# Side-chain chemistry of a minibinder against CbiO

How can a small protein cover greasy side chains while also satisfying the charges and exposed backbone groups around them? This is the problem posed by our site on the cobalt import ATP-binding protein CbiO, a largely helical surface that mixes aromatic, aliphatic, basic and acidic residues. Burying nonpolar surface is generally favorable, but polar groups stripped of water need new partners.

Target sequence: MSCSVSLKNVTAKIGERTLFENLNLSIGHKEKIAIIGANGVGKTTLLEIIAGLNANFDGDIELFHENVNDPKIYSKYRRLVGFLFQNSDEQFICPNVFDDIAFGLLASGVSQSEAKKRAEFMLNELEISHLKDKIVYNLSGGEKKLVALAGVLVMEPKILLFDEPTGGLDENMQKRLTKILQKLEKSIIIVSHDRAFLECVVTKFYTLTPNGLIS

Starting minibinder, 90 residues: SLRKLIRRVLREAAEEEGLADLVQDDGDDDDENFKIGLTPAQLRKVAKKVIKKALKILREEGDEEGAANLFSVLIEFLADNRYGPDVDVR

Predicted starting complex, target first:
Amino acid sequence: MSCSVSLKNVTAKIGERTLFENLNLSIGHKEKIAIIGANGVGKTTLLEIIAGLNANFDGDIELFHENVNDPKIYSKYRRLVGFLFQNSDEQFICPNVFDDIAFGLLASGVSQSEAKKRAEFMLNELEISHLKDKIVYNLSGGEKKLVALAGVLVMEPKILLFDEPTGGLDENMQKRLTKILQKLEKSIIIVSHDRAFLECVVTKFYTLTPNGLIS
Amino acid sequence: SLRKLIRRVLREAAEEEGLADLVQDDGDDDDENFKIGLTPAQLRKVAKKVIKKALKILREEGDEEGAANLFSVLIEFLADNRYGPDVDVR
Repeated sequence: MSCSVSLKNVTAKIGERTLFENLNLSIGHKEKIAIIGANGVGKTTLLEIIAGLNANFDGDIELFHENVNDPKIYSKYRRLVGFLFQNSDEQFICPNVFDDIAFGLLASGVSQSEAKKRAEFMLNELEISHLKDKIVYNLSGGEKKLVALAGVLVMEPKILLFDEPTGGLDENMQKRLTKILQKLEKSIIIVSHDRAFLECVVTKFYTLTPNGLIS
Repeated sequence: SLRKLIRRVLREAAEEEGLADLVQDDGDDDDENFKIGLTPAQLRKVAKKVIKKALKILREEGDEEGAANLFSVLIEFLADNRYGPDVDVR
């Protein structure tokens, strides 16, 4: 696969208002890129369009060289796209950390024994096994971010979309997140205002404007 | 039944989240006519609403057994009614 994500002449709207038009983007296998730009230009909307969360656009979106404009076709790739919300509390379903990380696996038909094995592995990989039995809403902001990330990663996505992932993190937690993202062998798109963080993780920067992307 | 309740409130929750197109329900209780194409992120948002709505109904009806089983039955329902097989991309 030479491209994981391709956007061709994408025009995004809110109602009848155009946010940006004629956007073109190609993301290669395991490529890590950043989207920067002015507030309100549509950075979160762009991520939501790629994630299949927003259908109010014109143009074409491809995942793995297949057009996914039709939601039923997009659904074939549904587990391959991971999305980390800016507000971690929006991602949690279960109050217990372990159960929340295992939720997607169980809902996908993975056995309880296999889901337990995978959730424990992910807790260990992110060095948060000590949080296993805690309540997600009682965690620090950094701990919440890592638990939410574990719930995304345990699904083994190929494409990761991050919306302002360092917001509210202290310096130590930002360094931990940076190291985790550097090691990931996945296609990654990050929206962030933190240039220093992005320079440590991504290889390309795109500026989102009303007329598309500028590199 | 608990599955019928989940089906109904899932449809309502998906509609409230603007995701109605990803949840097909073309008929009655026939599982062949109910399909769910939500991404993991969409599923978490919808499932949160389903749990809240269903628990309210079950507790108002005094169905404590239904309430206790809701999470496991929801998981089984979601696993049974997904769109086609997942794509393995290399």

All structures and binding effects here are computed rather than measured, and may be mistaken. Each mutation is made in the binder and judged against the running best, initially the starting design.

## 1. L78R

Binder L78, in helix 3, rests against target F103 and A107. Bearing L78R, the binder is predicted to bind less strongly. No reliable bound structure emerges, but a charged group is probably a poor substitute for leucine on this nonpolar patch.

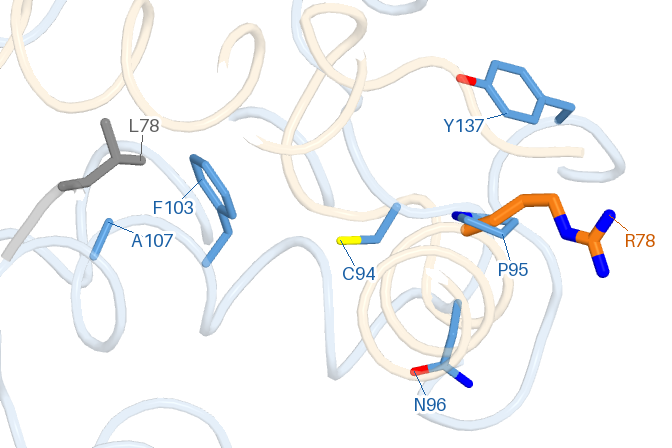
L78R laid onto the earlier pose near target F103 and A107, with the old side chain gray, the new one orange and target residues blue. Here and below, any dashes link polar atoms that lie close in one sampled model; the text follows the consensus of the predictions, so the two can differ.

## 2. A41L

Binder A41, in helix 2, touches target F85. For the A41L mutant, predicted affinity stays about level, so alanine is kept. Leucine reaches target L53 and F83, while binder K45 loses target F85 and binder Y83 loses its backbone hydrogen bond to target R78. Gains and losses may cancel.

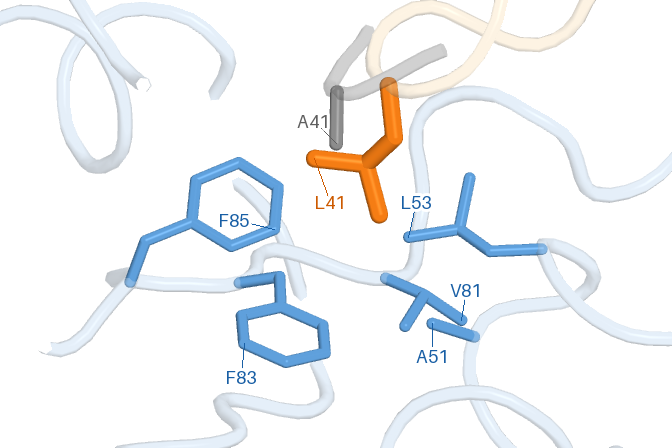
A41L beside target L53, F83 and F85.

## 3. L38Q

Binder L38 lies in a loop and only grazes target R78. Think of L38Q as a predicted downgrade to binding. The mutant's placement is uncertain, and so faint a contact explains little. Leucine may instead support the loop's shape.

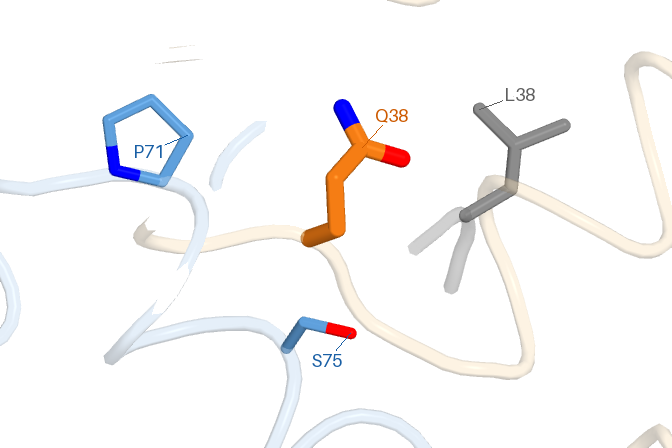
L38Q superimposed on the earlier pose near target P71 and S75.

## 4. I36S

Binder I36, in the same loop, has no consistent target partner. With I36S, the binder is expected to hold the target less strongly. Its position cannot be assigned confidently, and contacts offer no explanation. Small, polar serine perhaps removes packing within the binder.

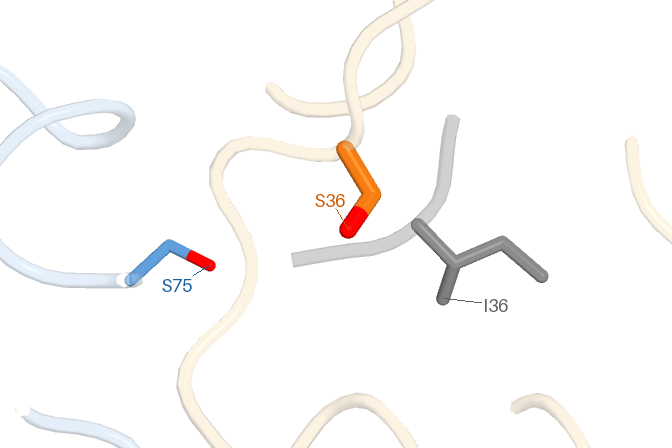
I36S laid onto the earlier pose beside target S75.

## 5. Y83E

Binder loop residue Y83 leans on target S75 and hydrogen-bonds through its backbone to target R78. For Y83E, computed affinity rises, and this mutant becomes the running best.

Glutamate keeps the backbone bond and hydrogen-bonds to target S75. Binder G84 gains a backbone hydrogen bond to target R78, and binder R82 no longer sits close to that like charge. An acidic residue plausibly suits this basic stretch, improving both hydrogen bonding and charge balance.

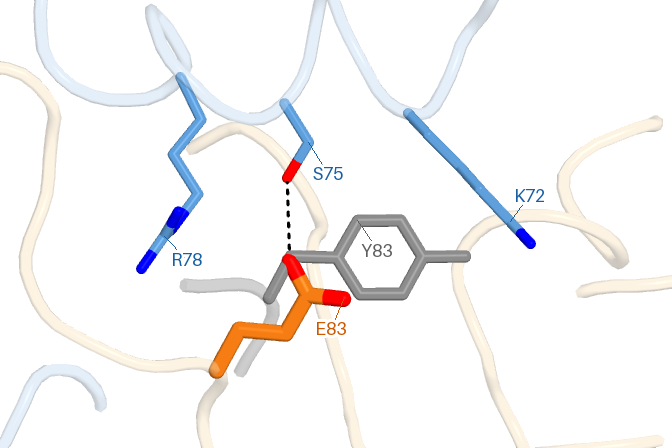
Y83E with target K72, S75 and R78.

## 6. I75M

Binder I75, in helix 3, nestles against target F103 and L106. Think of I75M as a large downgrade to modelled binding. No dependable arrangement is found. Since both side chains are nonpolar, shape probably matters: flexible methionine may not reproduce the fit of branched isoleucine.

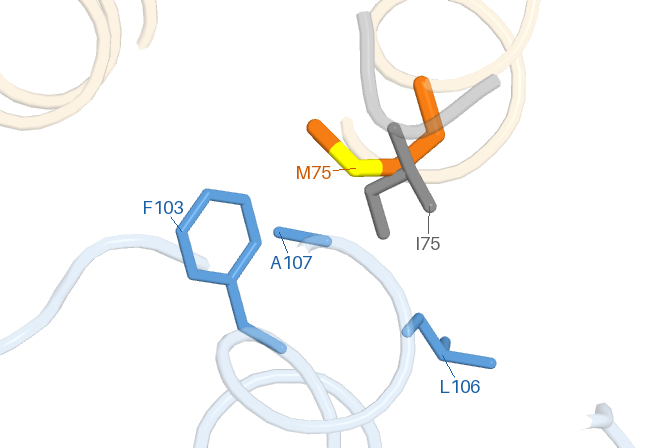
I75M near target F103, L106 and A107.

## 7. R44H

Binder R44, in helix 2, hydrogen-bonds to the backbone of target Q91 and D100, forms a salt bridge with that aspartate, and lies against target I93 and F103. Carrying R44H, the binder is predicted to bind far less strongly. Its bound geometry is unresolved. Histidine, shorter and mostly neutral, presumably cannot match arginine's combination of reach, charge and hydrogen-bond donors.

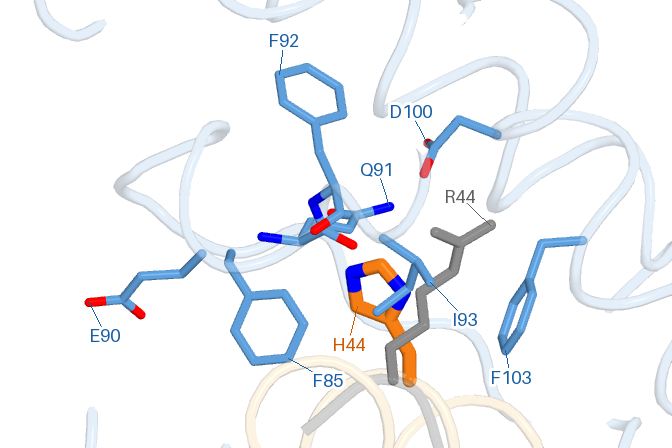
R44H overlaid on the earlier pose among target Q91, I93, D100 and F103.

## 8. A79L

Binder A79, in helix 3, lightly brushes target L106, A107 and G109. For A79L, predicted affinity falls sharply. The complex cannot be modelled with confidence. The helix likely passes too close to the target here to admit a larger side chain.

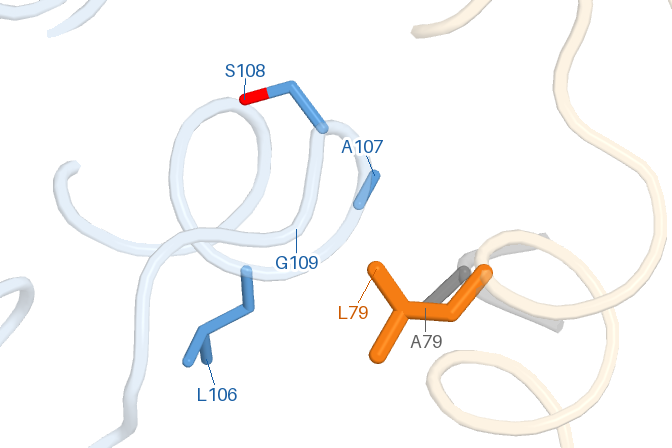
A79L alongside target L106, A107, S108 and G109.

## 9. K45L

Binder K45, in helix 2, contacts target L53 and F85. Think of K45L as a predicted upgrade, which joins Y83E in the running best.

Leucine retains only the target F85 contact, and binder F71 loses contact with target I93. The benefit therefore seems to come from the kind of contact made: a compact, branched hydrocarbon can meet the aromatic ring without the cost of partly burying a charge.

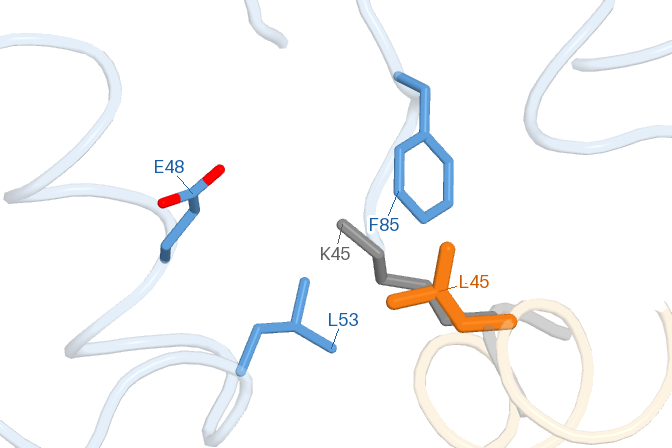
K45L near target E48, L53 and F85.

## 10. A47M

Binder A47, in helix 2, just reaches target I93 and F103. Bearing A47M, the binder is expected to bind less strongly. Methionine settles against target F103, while binder R44 loses its contact with that ring. The new side chain may displace a more valuable interaction.

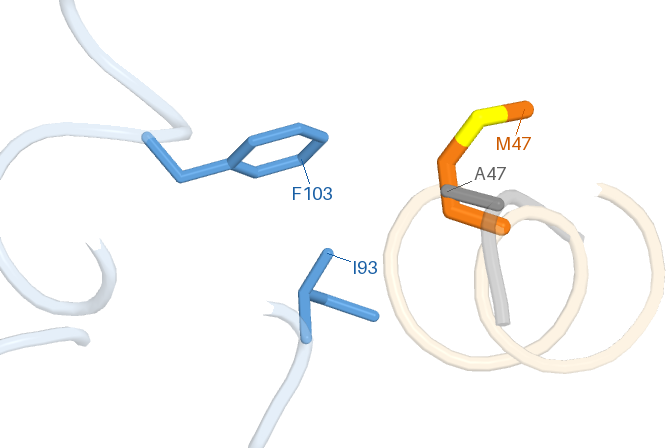
A47M beside target I93 and F103.

## 11. R90W

R90, the binder's last residue, makes glancing contact with target K158. For R90W, modelled affinity falls. Tryptophan touches target H29, F64 and K158, but binder R44 and K48 lose packing against target Q91 and E90, respectively. Engaging the tail may disturb the seating of helix 2.

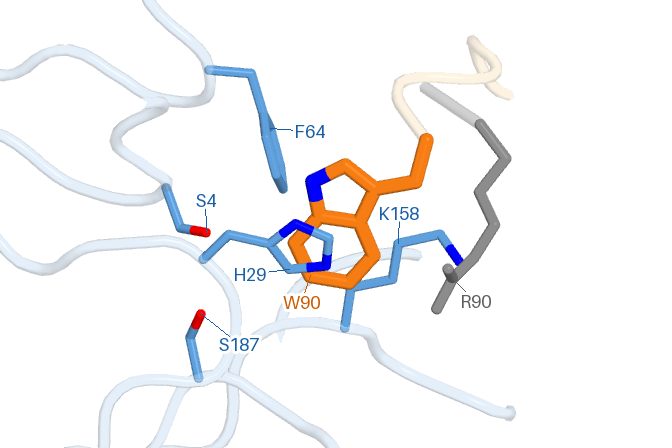
R90W with target H29, F64 and K158.

## 12. A79Y

In the running best, binder A79 sits against target A107, and their backbones share a hydrogen bond. Think of A79Y as a large predicted downgrade. Tyrosine touches target G109 instead. Binder R82 loses its hydrogen bond to the backbone of target S108, and binder R44 its packing against target Q91. As with leucine, bulk probably prevents close approach.

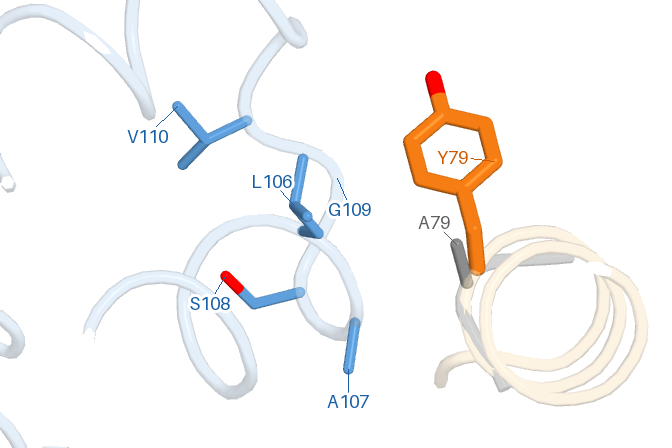
A79Y near target A107, S108 and G109.

## 13. L38V

Binder L38 skims target S75 and R78. With L38V, the binder is predicted to bind far less strongly. No trustworthy placement results, and the old contacts do not explain the loss. Since polar glutamine and nonpolar valine both fall short, the loop may depend on leucine's particular length and branching.

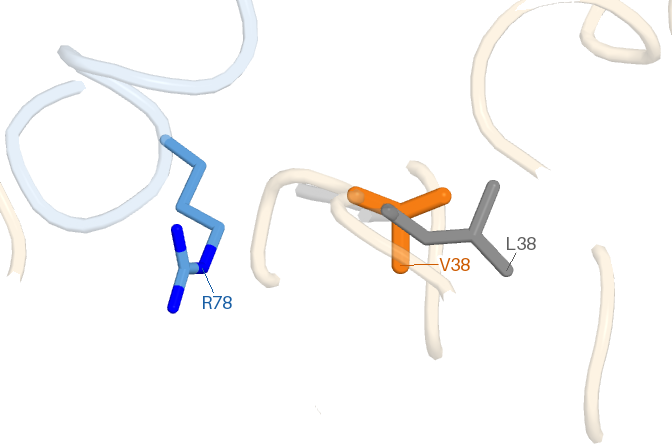
L38V laid onto the earlier pose beside target R78.

## 14. L45M

Binder L45 rests on target F85. For L45M, computed affinity drops. Methionine still touches that ring, but binder K48 loses contact with target E90. Nonpolar character alone appears insufficient, and the less flexible leucine may fit more snugly.

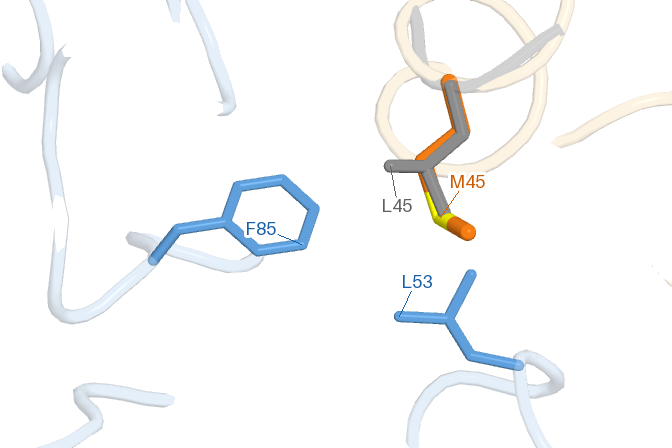
L45M next to target L53 and F85.

## 15. K48R

Binder K48, in helix 2, hydrogen-bonds to the backbone of target D89 and F92 and touches target E90. Think of K48R as roughly neutral for predicted binding, so lysine stays.

Arginine keeps these interactions, adding a hydrogen bond to the backbone of target E90 and contact with target I93. Binder V89 exchanges packing against target K158 for a backbone hydrogen bond. Either cation seems adequate, perhaps because the added bonds merely replace bonds to water.

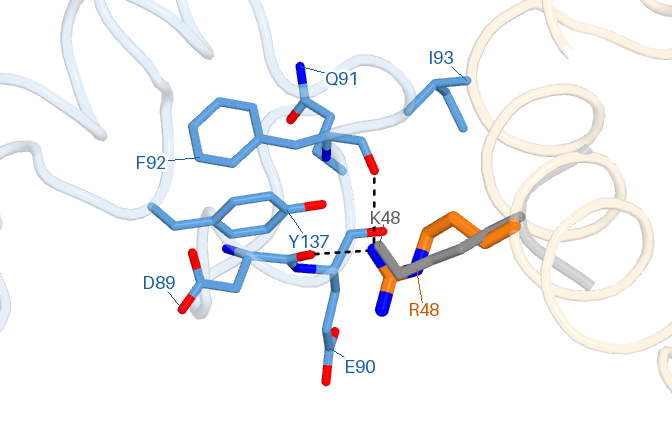
K48R among target D89, E90, F92 and I93.

## 16. L22Y

Binder loop residue L22 touches target P71. Bearing L22Y, the binder is predicted to bind far more strongly, and it becomes the running best.

Tyrosine lies against both target P71 and Y74. Aromatic rings often pair well with proline and with other aromatics, and this broader fit apparently outweighs the packing lost by binder P40, A41 and K48 against target R79, L53 and E90, respectively.

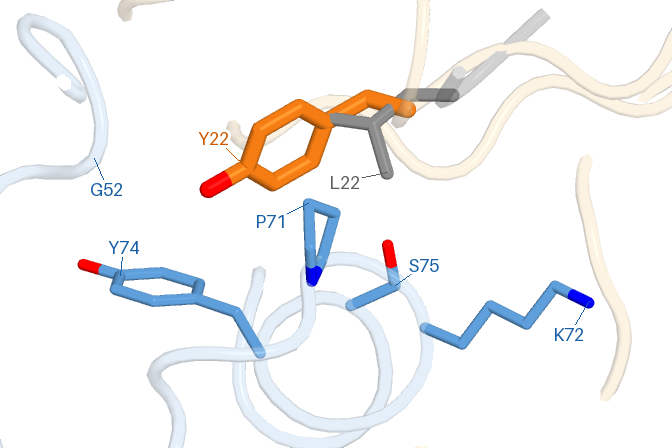
L22Y beside target P71 and Y74.

## 17. V87A

Binder loop residue V87 contacts target K76 and Y77 and shares a backbone hydrogen bond with the former. For V87A, predicted affinity stays about level, and valine is retained. Alanine makes no persistent target contact, suggesting that these interactions contribute little overall.

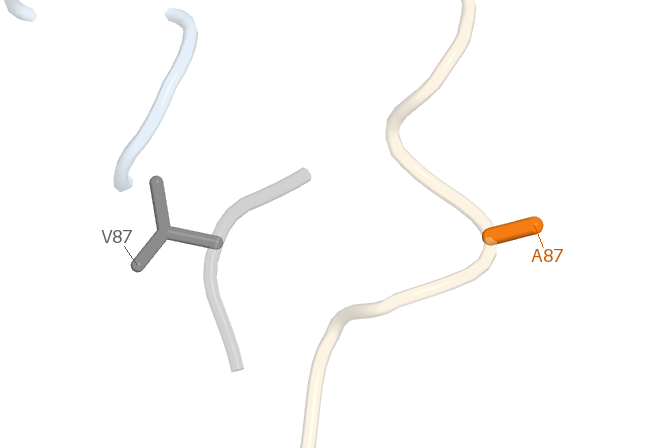
V87A with the old binder laid onto the new pose and no target residue close enough to draw.

## What the predictions favor

The best design combines L22Y, K45L and Y83E. Its interface is confidently modelled, and it is predicted to bind far better than the start.

Final sequence: SLRKLIRRVLREAAEEEGLADYVQDDGDDDDENFKIGLTPAQLRLVAKKVIKKALKILREEGDEEGAANLFSVLIEFLADNREGPDVDVR

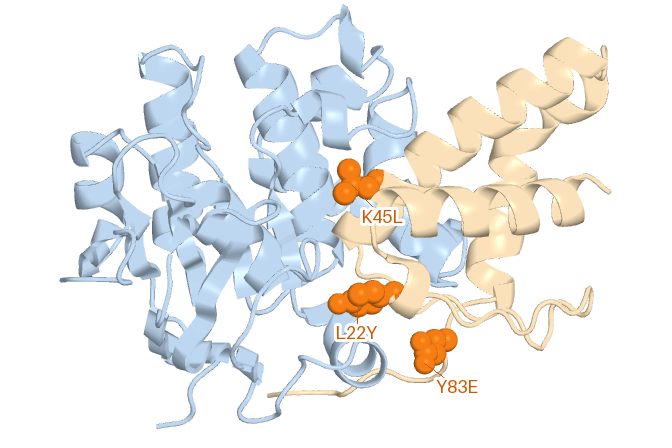
The final complex, with the target pale blue, the binder pale orange and side chains that differ from the start as orange spheres.

The predictions favor an interface built around target F103, with branched nonpolar side chains at binder I75 and L78, and binder R44 reaching to target D100 and nearby backbone. Binder position 45 prefers leucine against target F85, while position 48 accepts lysine or arginine as a donor to the target backbone. In the binder's loops, the favored choices are tyrosine at 22, against target P71 and Y74, and glutamate at 83, near target R78.

The predictions argue against enlarging binder A47 and especially A79, substituting methionine at 45 or 75, putting arginine at 78, or placing tryptophan at 90. Binder I36 and L38 are best preserved despite their scant target contact, possibly because they shape their loop. Binder positions 41 and 87 tolerate the changes tried. Across this site, added contact is favored only when the side chain suits the local shape and chemistry.